Designing a minibinder for a Kribbella ricin B lectin domain

The target is a ricin B lectin domain-containing protein from Kribbella.

Target sequence: MPAAADPPERPIILNLVNQHSGLCLTATDASQSFAVLQLPCNGSYAQKWQSEWLWPYMMDLQHGRCLTALPGTSALQTTECSWKRPGQPRDPKQDWAYDGGSAPTKFANGGLCLGVLPGNSWARRLDCNTGPAVTWYR

Starting binder: MVEKILELLDEVEKSNDEKEIIKLLREVYELAEEEFRGNEYLVAIAAMTKGKVDNYIDDGGDSHKETAEFIKDTIKYYTQ

Predicted structure:
């Protein structure tokens, strides 16, 4: 919790492995326009994502930026995390719904799910019924 | 050292010199990396600090005082 009045007790650290590819969700930096990729899992902080069960942002631990659905497209980027005060609505572009106790897990935003098409490296929002490509071990 | 980081953030809040502010924020980032990145729980401080410092330097809309206050609040949240 950056500036909230009642901080959460403990954040969740997600190490997201795509069920189809076995590759890890990876944040990039400005040299790759903050694109979000799947890459071989290497344990780096760019592949570790902080979230909270009741406030499900997804912030990469290398750059401190939040997974963001870009308006009008299926594309994703990391952007500055939109931390809100208590009682204010969360930024819908950075609000990722998932089941807290289930694995493997889908991560939904705006009725679509975080995934990577087979044969691709670029993460996108896809139809949530796409199958293993939108399902992640955590 | 957490005390040094907090001192630098106080200096950020007091300064009106953009070049000094950027220098101080870069020092804050470097110390936060050294102090917190090696701890699985506290690494969030280093990550959030980097994100806020980068946003300030890239003219993301927050004042230097807001940036410093956010980083101080983050340290407080994760270390208490």

Every structure and binding outcome here is predicted by computation, not measured.

The first candidate makes the swap A47V in the binder's third helix, where Ala47 rests against the target's Leu61. Against the target, A47V makes for a far worse predicted binder. No reliable bound arrangement emerges, perhaps because valine's two extra methyl groups have nowhere to go. The starting design stays.

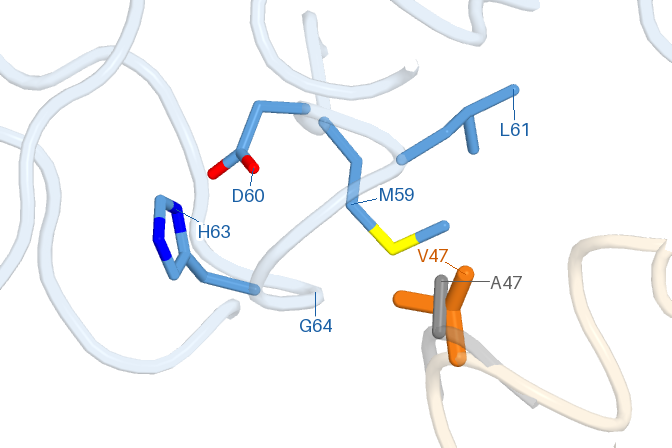
A47V near target Leu61 and His63, with the old side chain gray, the new one orange and target residues blue. The close-ups each come from a single predicted structure, whose polar contacts are dashed; some don't hold up in repeat predictions, and the text doesn't count them.

Next comes N39D+D59E. The binder's Asn39 sits in a loop and Asp59 in the third helix, neither in steady contact with the target. Here's my read on the prediction: probably a gain in affinity. The new residues have no steady partners either, so contacts don't explain the gain, and neither swap can be credited alone. Both carry forward.

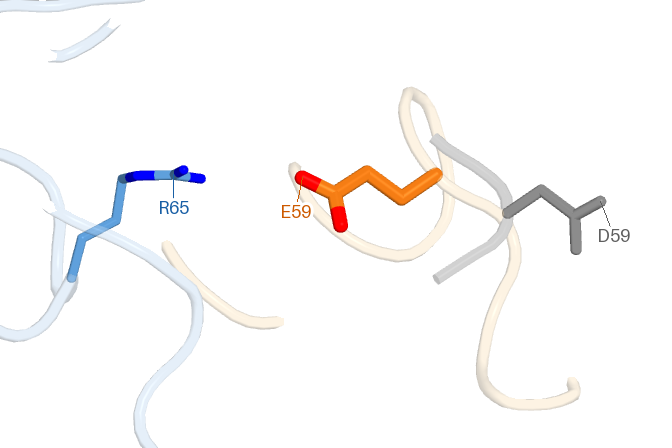
D59E beside target Arg65.

A47I returns to the alanine lying against the target's Leu61. Owing to this swap, the modelled complex weakens sharply compared with the best design so far. Like valine, isoleucine yields no dependable placement, which suggests this spot has little room for a branched side chain. Ala47 stays.

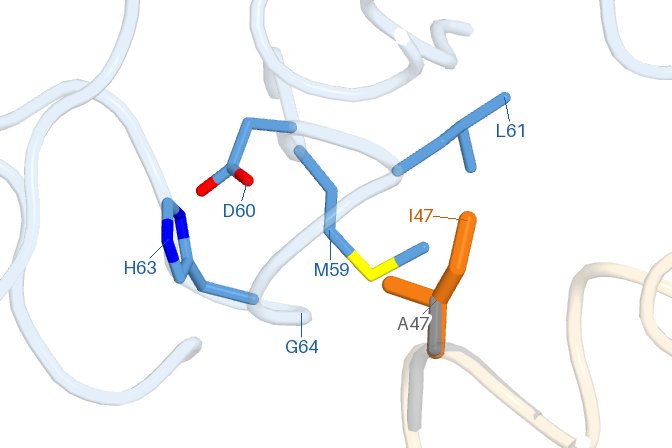
A47I laid onto the earlier design's pose, near target Leu61 and His63.

G51Y replaces a third-helix glycine that only grazes the target's His63 and Gly64. This variant's predicted interaction loses a great deal of strength against the best design so far, and its position on the target becomes uncertain. Glycine, having no side chain, may let the helix approach more closely than a tyrosine ring allows.

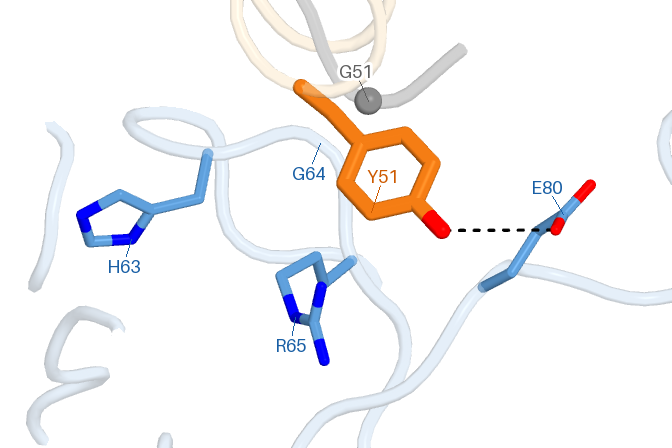
G51Y with target His63, Gly64, Arg65 and Glu80.

F70G removes a fourth-helix ring that leans on the target's Pro2 and Trp83. With F70G in place, predicted binding falls. Gly70 holds no steady contact, and the binder shifts: its Glu59 and Asp62 form salt bridges with target Arg65 and Lys84, while its Lys52 loses one with Glu80. The new charge pairs apparently cannot replace the aromatic packing, and Phe70 stays.

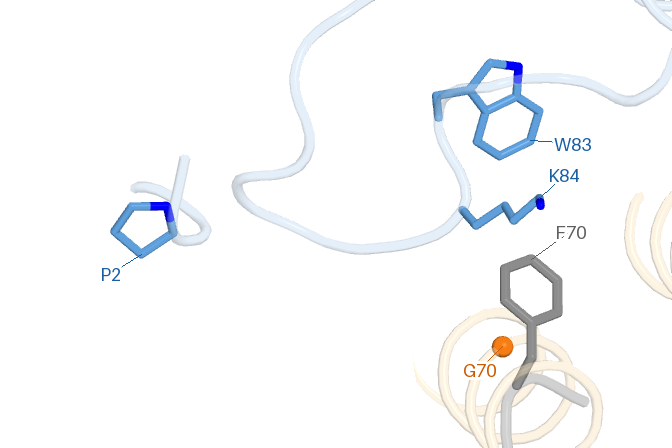
F70G with target Pro2, Trp83 and Lys84.

K50L changes a third-helix lysine that lies along the target's Gln62 and His63. Against the target, it makes for a much worse binder in the model. No convincing complex forms. A branched, oily leucine probably suits this polar loop less well than a flexible chain with a charged tip.

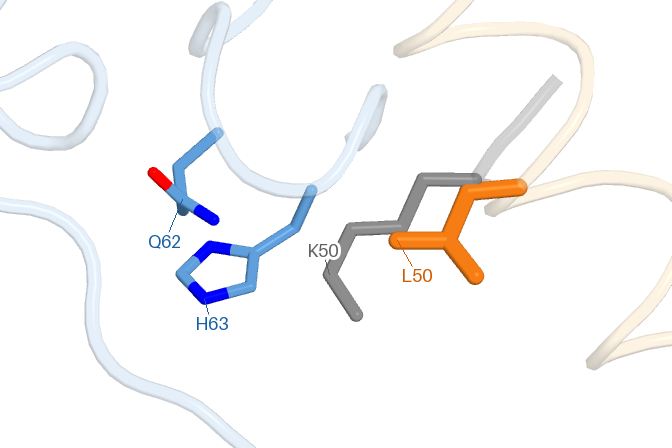
K50L beside target Gln62 and His63.

R37V alters the second helix. The binder's Arg37 presses against target Tyr45, makes a backbone hydrogen bond to it, and also hydrogen bonds to the backbone of Leu61. My read on R37V: probably a loss in predicted affinity. Val37 keeps none of these contacts. The binder moves, bringing its Glu40 against target Ile13 and into a salt bridge with target Lys48, while its Lys52 parts from Glu80. Valine likely lacks both the reach and the hydrogen bond donors needed here.

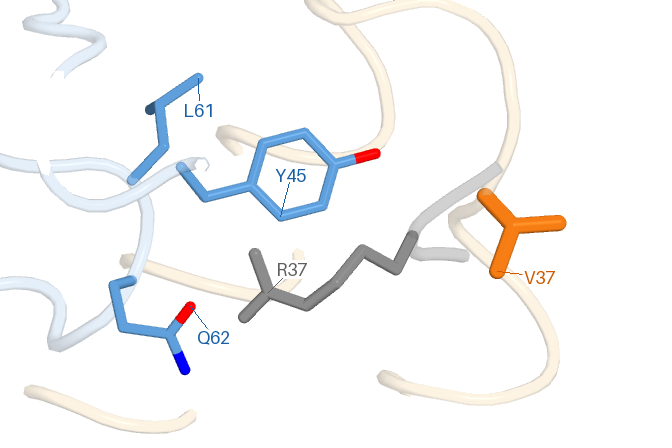
R37V with target Tyr45, Leu61 and Gln62.

K50A trims the lysine beside target Gln62 and His63 to a methyl group. Owing to K50A, the computed complex weakens greatly. Alanine only brushes those residues, and binder Asn55 stops packing against Glu80, although Arg37 gains a hydrogen bond to the backbone of target Gln62. Taken with the leucine result, this suggests that lysine offers a useful mix of length, flexibility and charge, and it stays.

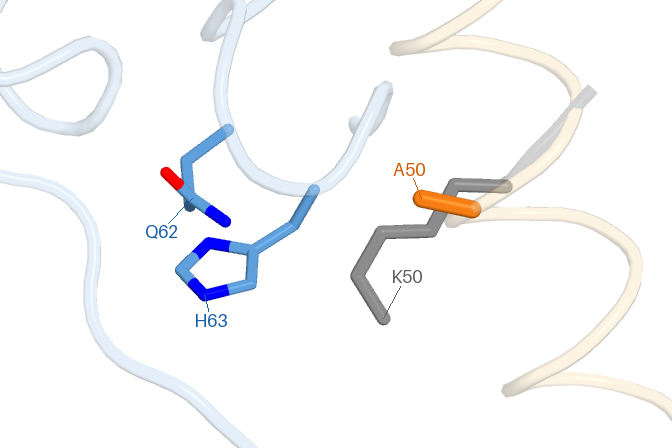
K50A beside target Gln62 and His63.

V43A shrinks a valine early in the third helix that touches the target's Tyr45. The variant's predicted interaction gains strength over the best design so far. Ala43 still meets Tyr45, binder Arg37 adds a hydrogen bond to the Gln62 backbone, and binder Glu40 settles against target Ile13 and Lys48. The smaller side chain may let its neighbors seat more closely. V43A carries forward.

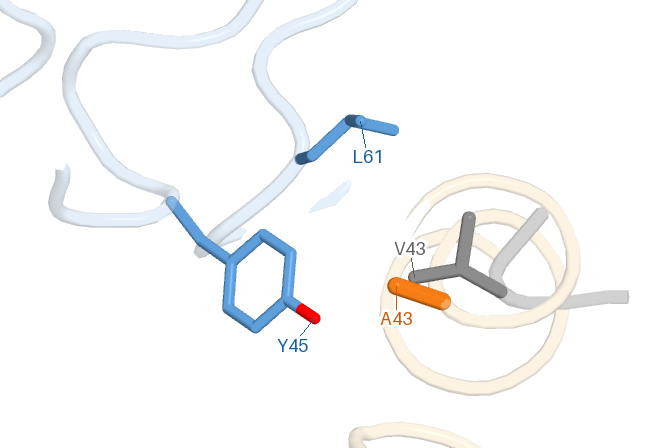
V43A beside target Tyr45 and Leu61.

A43W+Y78F changes that alanine on Tyr45 along with the fourth helix's Tyr78, which rests on target Pro11 and hydrogen bonds to Gln50. With both in place, predicted binding falls steeply. Trp43 contacts Tyr45 and Leu61 and bonds to the Leu61 backbone, while binder Arg37 loses its hold on both. Phe78 keeps Pro11 but has no hydroxyl for Gln50. Tryptophan may be displacing the arginine, though the two swaps' effects can't be separated. Neither is kept.

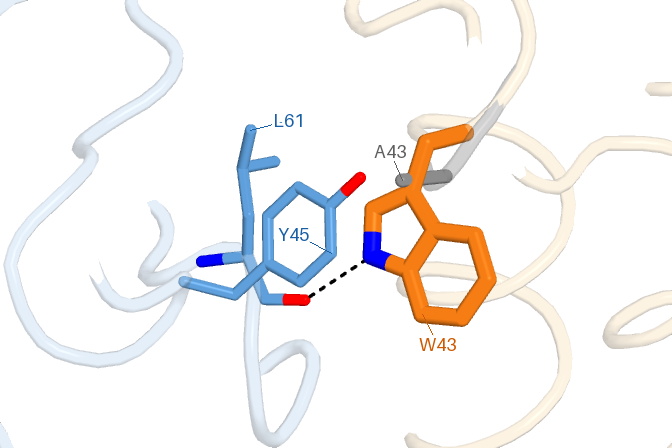
A43W beside target Tyr45 and Leu61.

R37M revisits the arginine, which now engages target Tyr45 and the backbones of Leu61 and Gln62. The swap is expected to make for a far worse binder. Methionine preserves the Tyr45 contacts but loses the bonds to Leu61 and Gln62. Neither it nor valine has a side-chain hydrogen bond donor, so arginine's polar tip looks important. The contacts don't explain why methionine's setback is the larger one.

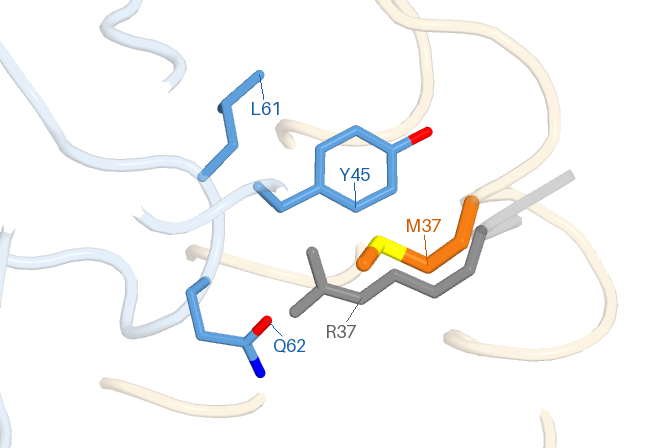
R37M with target Tyr45, Leu61 and Gln62.

M48K puts a charge in the third helix, where the binder's Met48 nestles against target Met59 and Trp83. Here's my read on the model: probably a gain in affinity. The new lysine keeps both partners, so the contacts alone don't account for it. Its carbon chain may pack much as methionine does while its amine favors water or the face of the tryptophan ring. M48K carries forward.

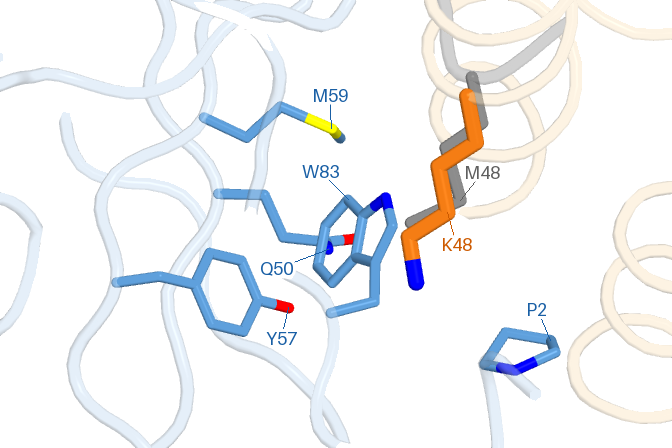
M48K among target Pro2, Gln50, Tyr57, Met59 and Trp83.

R26K exchanges one positive residue for another at a second-helix position with no lasting target contact. Owing to R26K, the predicted complex weakens. Lys26 has no steady partner either, leaving no explanation at the interface. Arg26 stays.

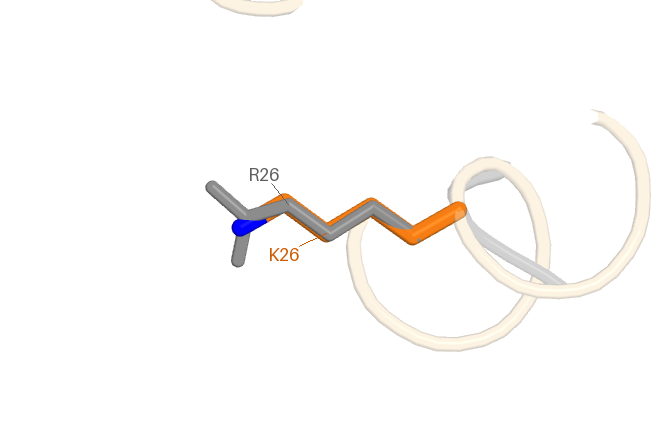
R26K, with no target residue close enough to draw.

F70Y adds a hydroxyl to the binder ring that sits on target Trp83. The modelled interaction loses much of its strength against the best design so far. Tyr70 lies against target Lys84 instead. Binder Glu40 also leaves Ile13, and the target's Pro11 trades contact with Tyr77 for Tyr41. As with glycine, losing the ring contact with Trp83 is a plausible cause, and Phe70 stays.

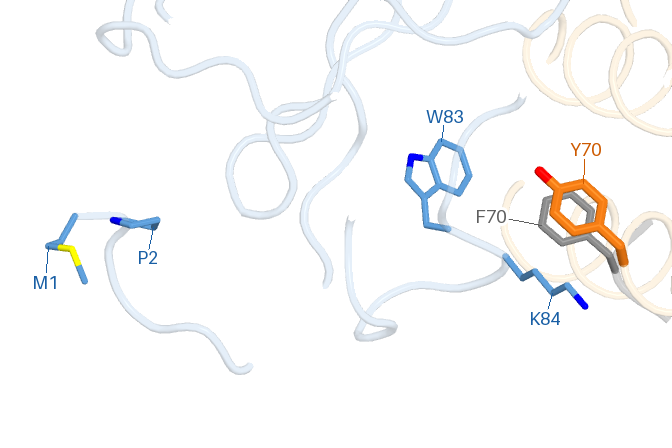
F70Y with target Met1, Pro2, Trp83 and Lys84.

E34K reverses a charge in the second helix, where Glu34 makes no consistent contact with the target. With E34K in place, predicted binding stays about level. Lysine finds no regular partner either, which is probably why the charge matters little. The swap is not kept.

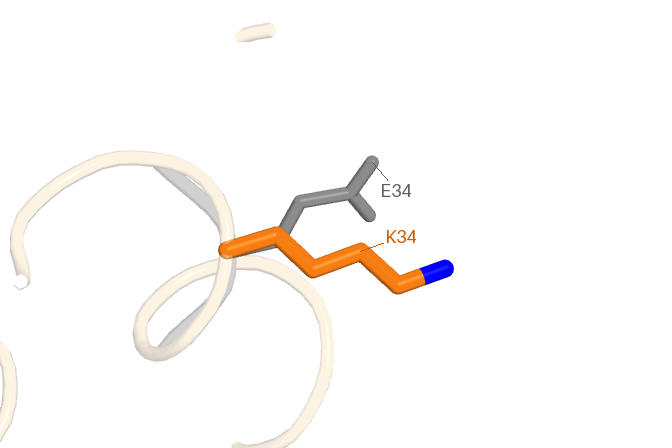
E34K, with no target residue close enough to draw.

E59M replaces the binder's Glu59, whose negative charge now sits near that of target Glu80. Against the target, E59M makes for a far worse predicted binder. Methionine makes no steady contact, while binder Tyr41 picks up Pro11. Removing a repulsion would ordinarily help, so the contacts don't explain this result. Glu59 stays.

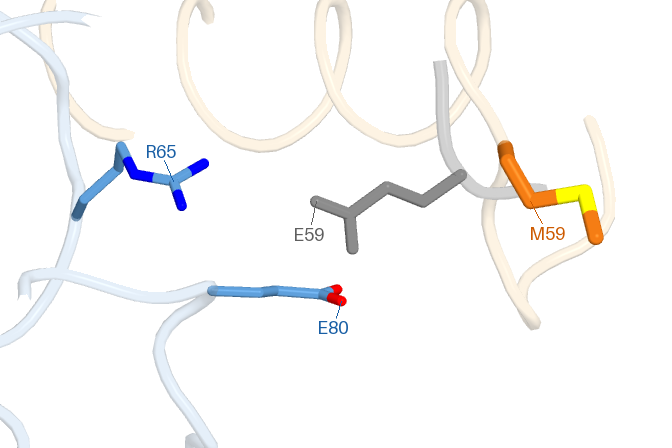
E59M with target Arg65 and Glu80.

G51L adds a side chain to the glycine that skims target His63 and Gly64. My read on G51L: probably a large loss in predicted affinity. Leu51 meets target Glu80 and the binder shifts. Its Glu40, Lys50 and Asn55 lose their packing against Ile13, His63 and Glu80, while new contacts form with target Pro11, Lys84 and Pro86. As with tyrosine, bulk here seems to push the helix out of place, and Gly51 stays.

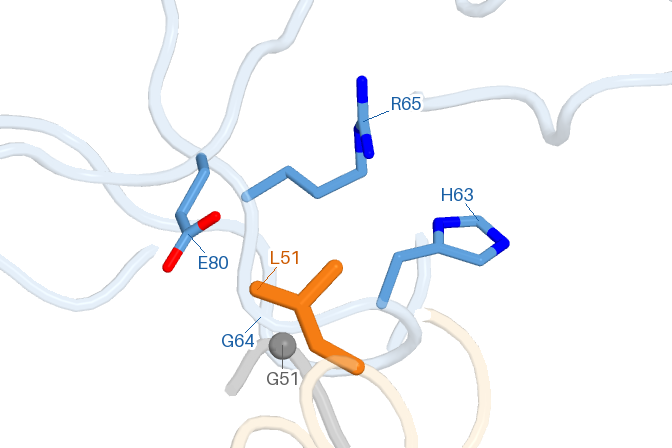
G51L with target His63, Gly64, Arg65 and Glu80.

The best design overall carries N39D+V43A+M48K+D59E. It is predicted to bind far better than the start, with a confidently modelled interface.

Final binder: MVEKILELLDEVEKSNDEKEIIKLLREVYELAEEEFRGDEYLAAIAAKTKGKVDNYIDEGGDSHKETAEFIKDTIKYYTQ

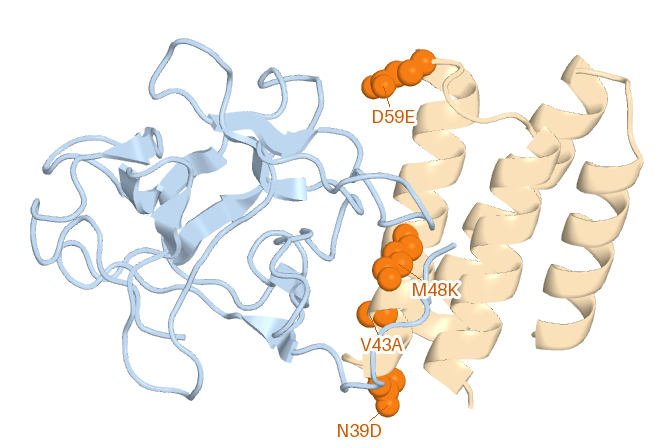
The final complex, with the target pale blue, the binder pale orange and side chains that differ from the start as orange spheres.

For this target, the predictions favor an arginine at binder position 37, lying against Tyr45 and hydrogen bonding to the backbones of Leu61 and Gln62. Along the third helix they favor small residues: Ala43 at target Tyr45, Ala47 at Leu61, and Gly51 by His63 and Gly64. Beside these, they prefer long, flexible lysines, at position 48 against target Met59 and Trp83 and at 50 against His63. Phenylalanine is the preferred partner for Trp83 at position 70.

The modelled interface also rests on binder Glu40 pairing with target Lys48, Asn55 bonding to target Glu80, and Tyr77 and Tyr78 covering target Pro11, with Tyr78 bonding to Gln50, though no swap tests these individually. Binder Glu59 and Arg26 are favored for reasons the contacts don't reveal. The predictions argue against adding bulk at 47 or 51, and probably at 43, against hydrophobic replacements for Arg37 or Lys50, and against removing the ring of Phe70 or giving it a hydroxyl.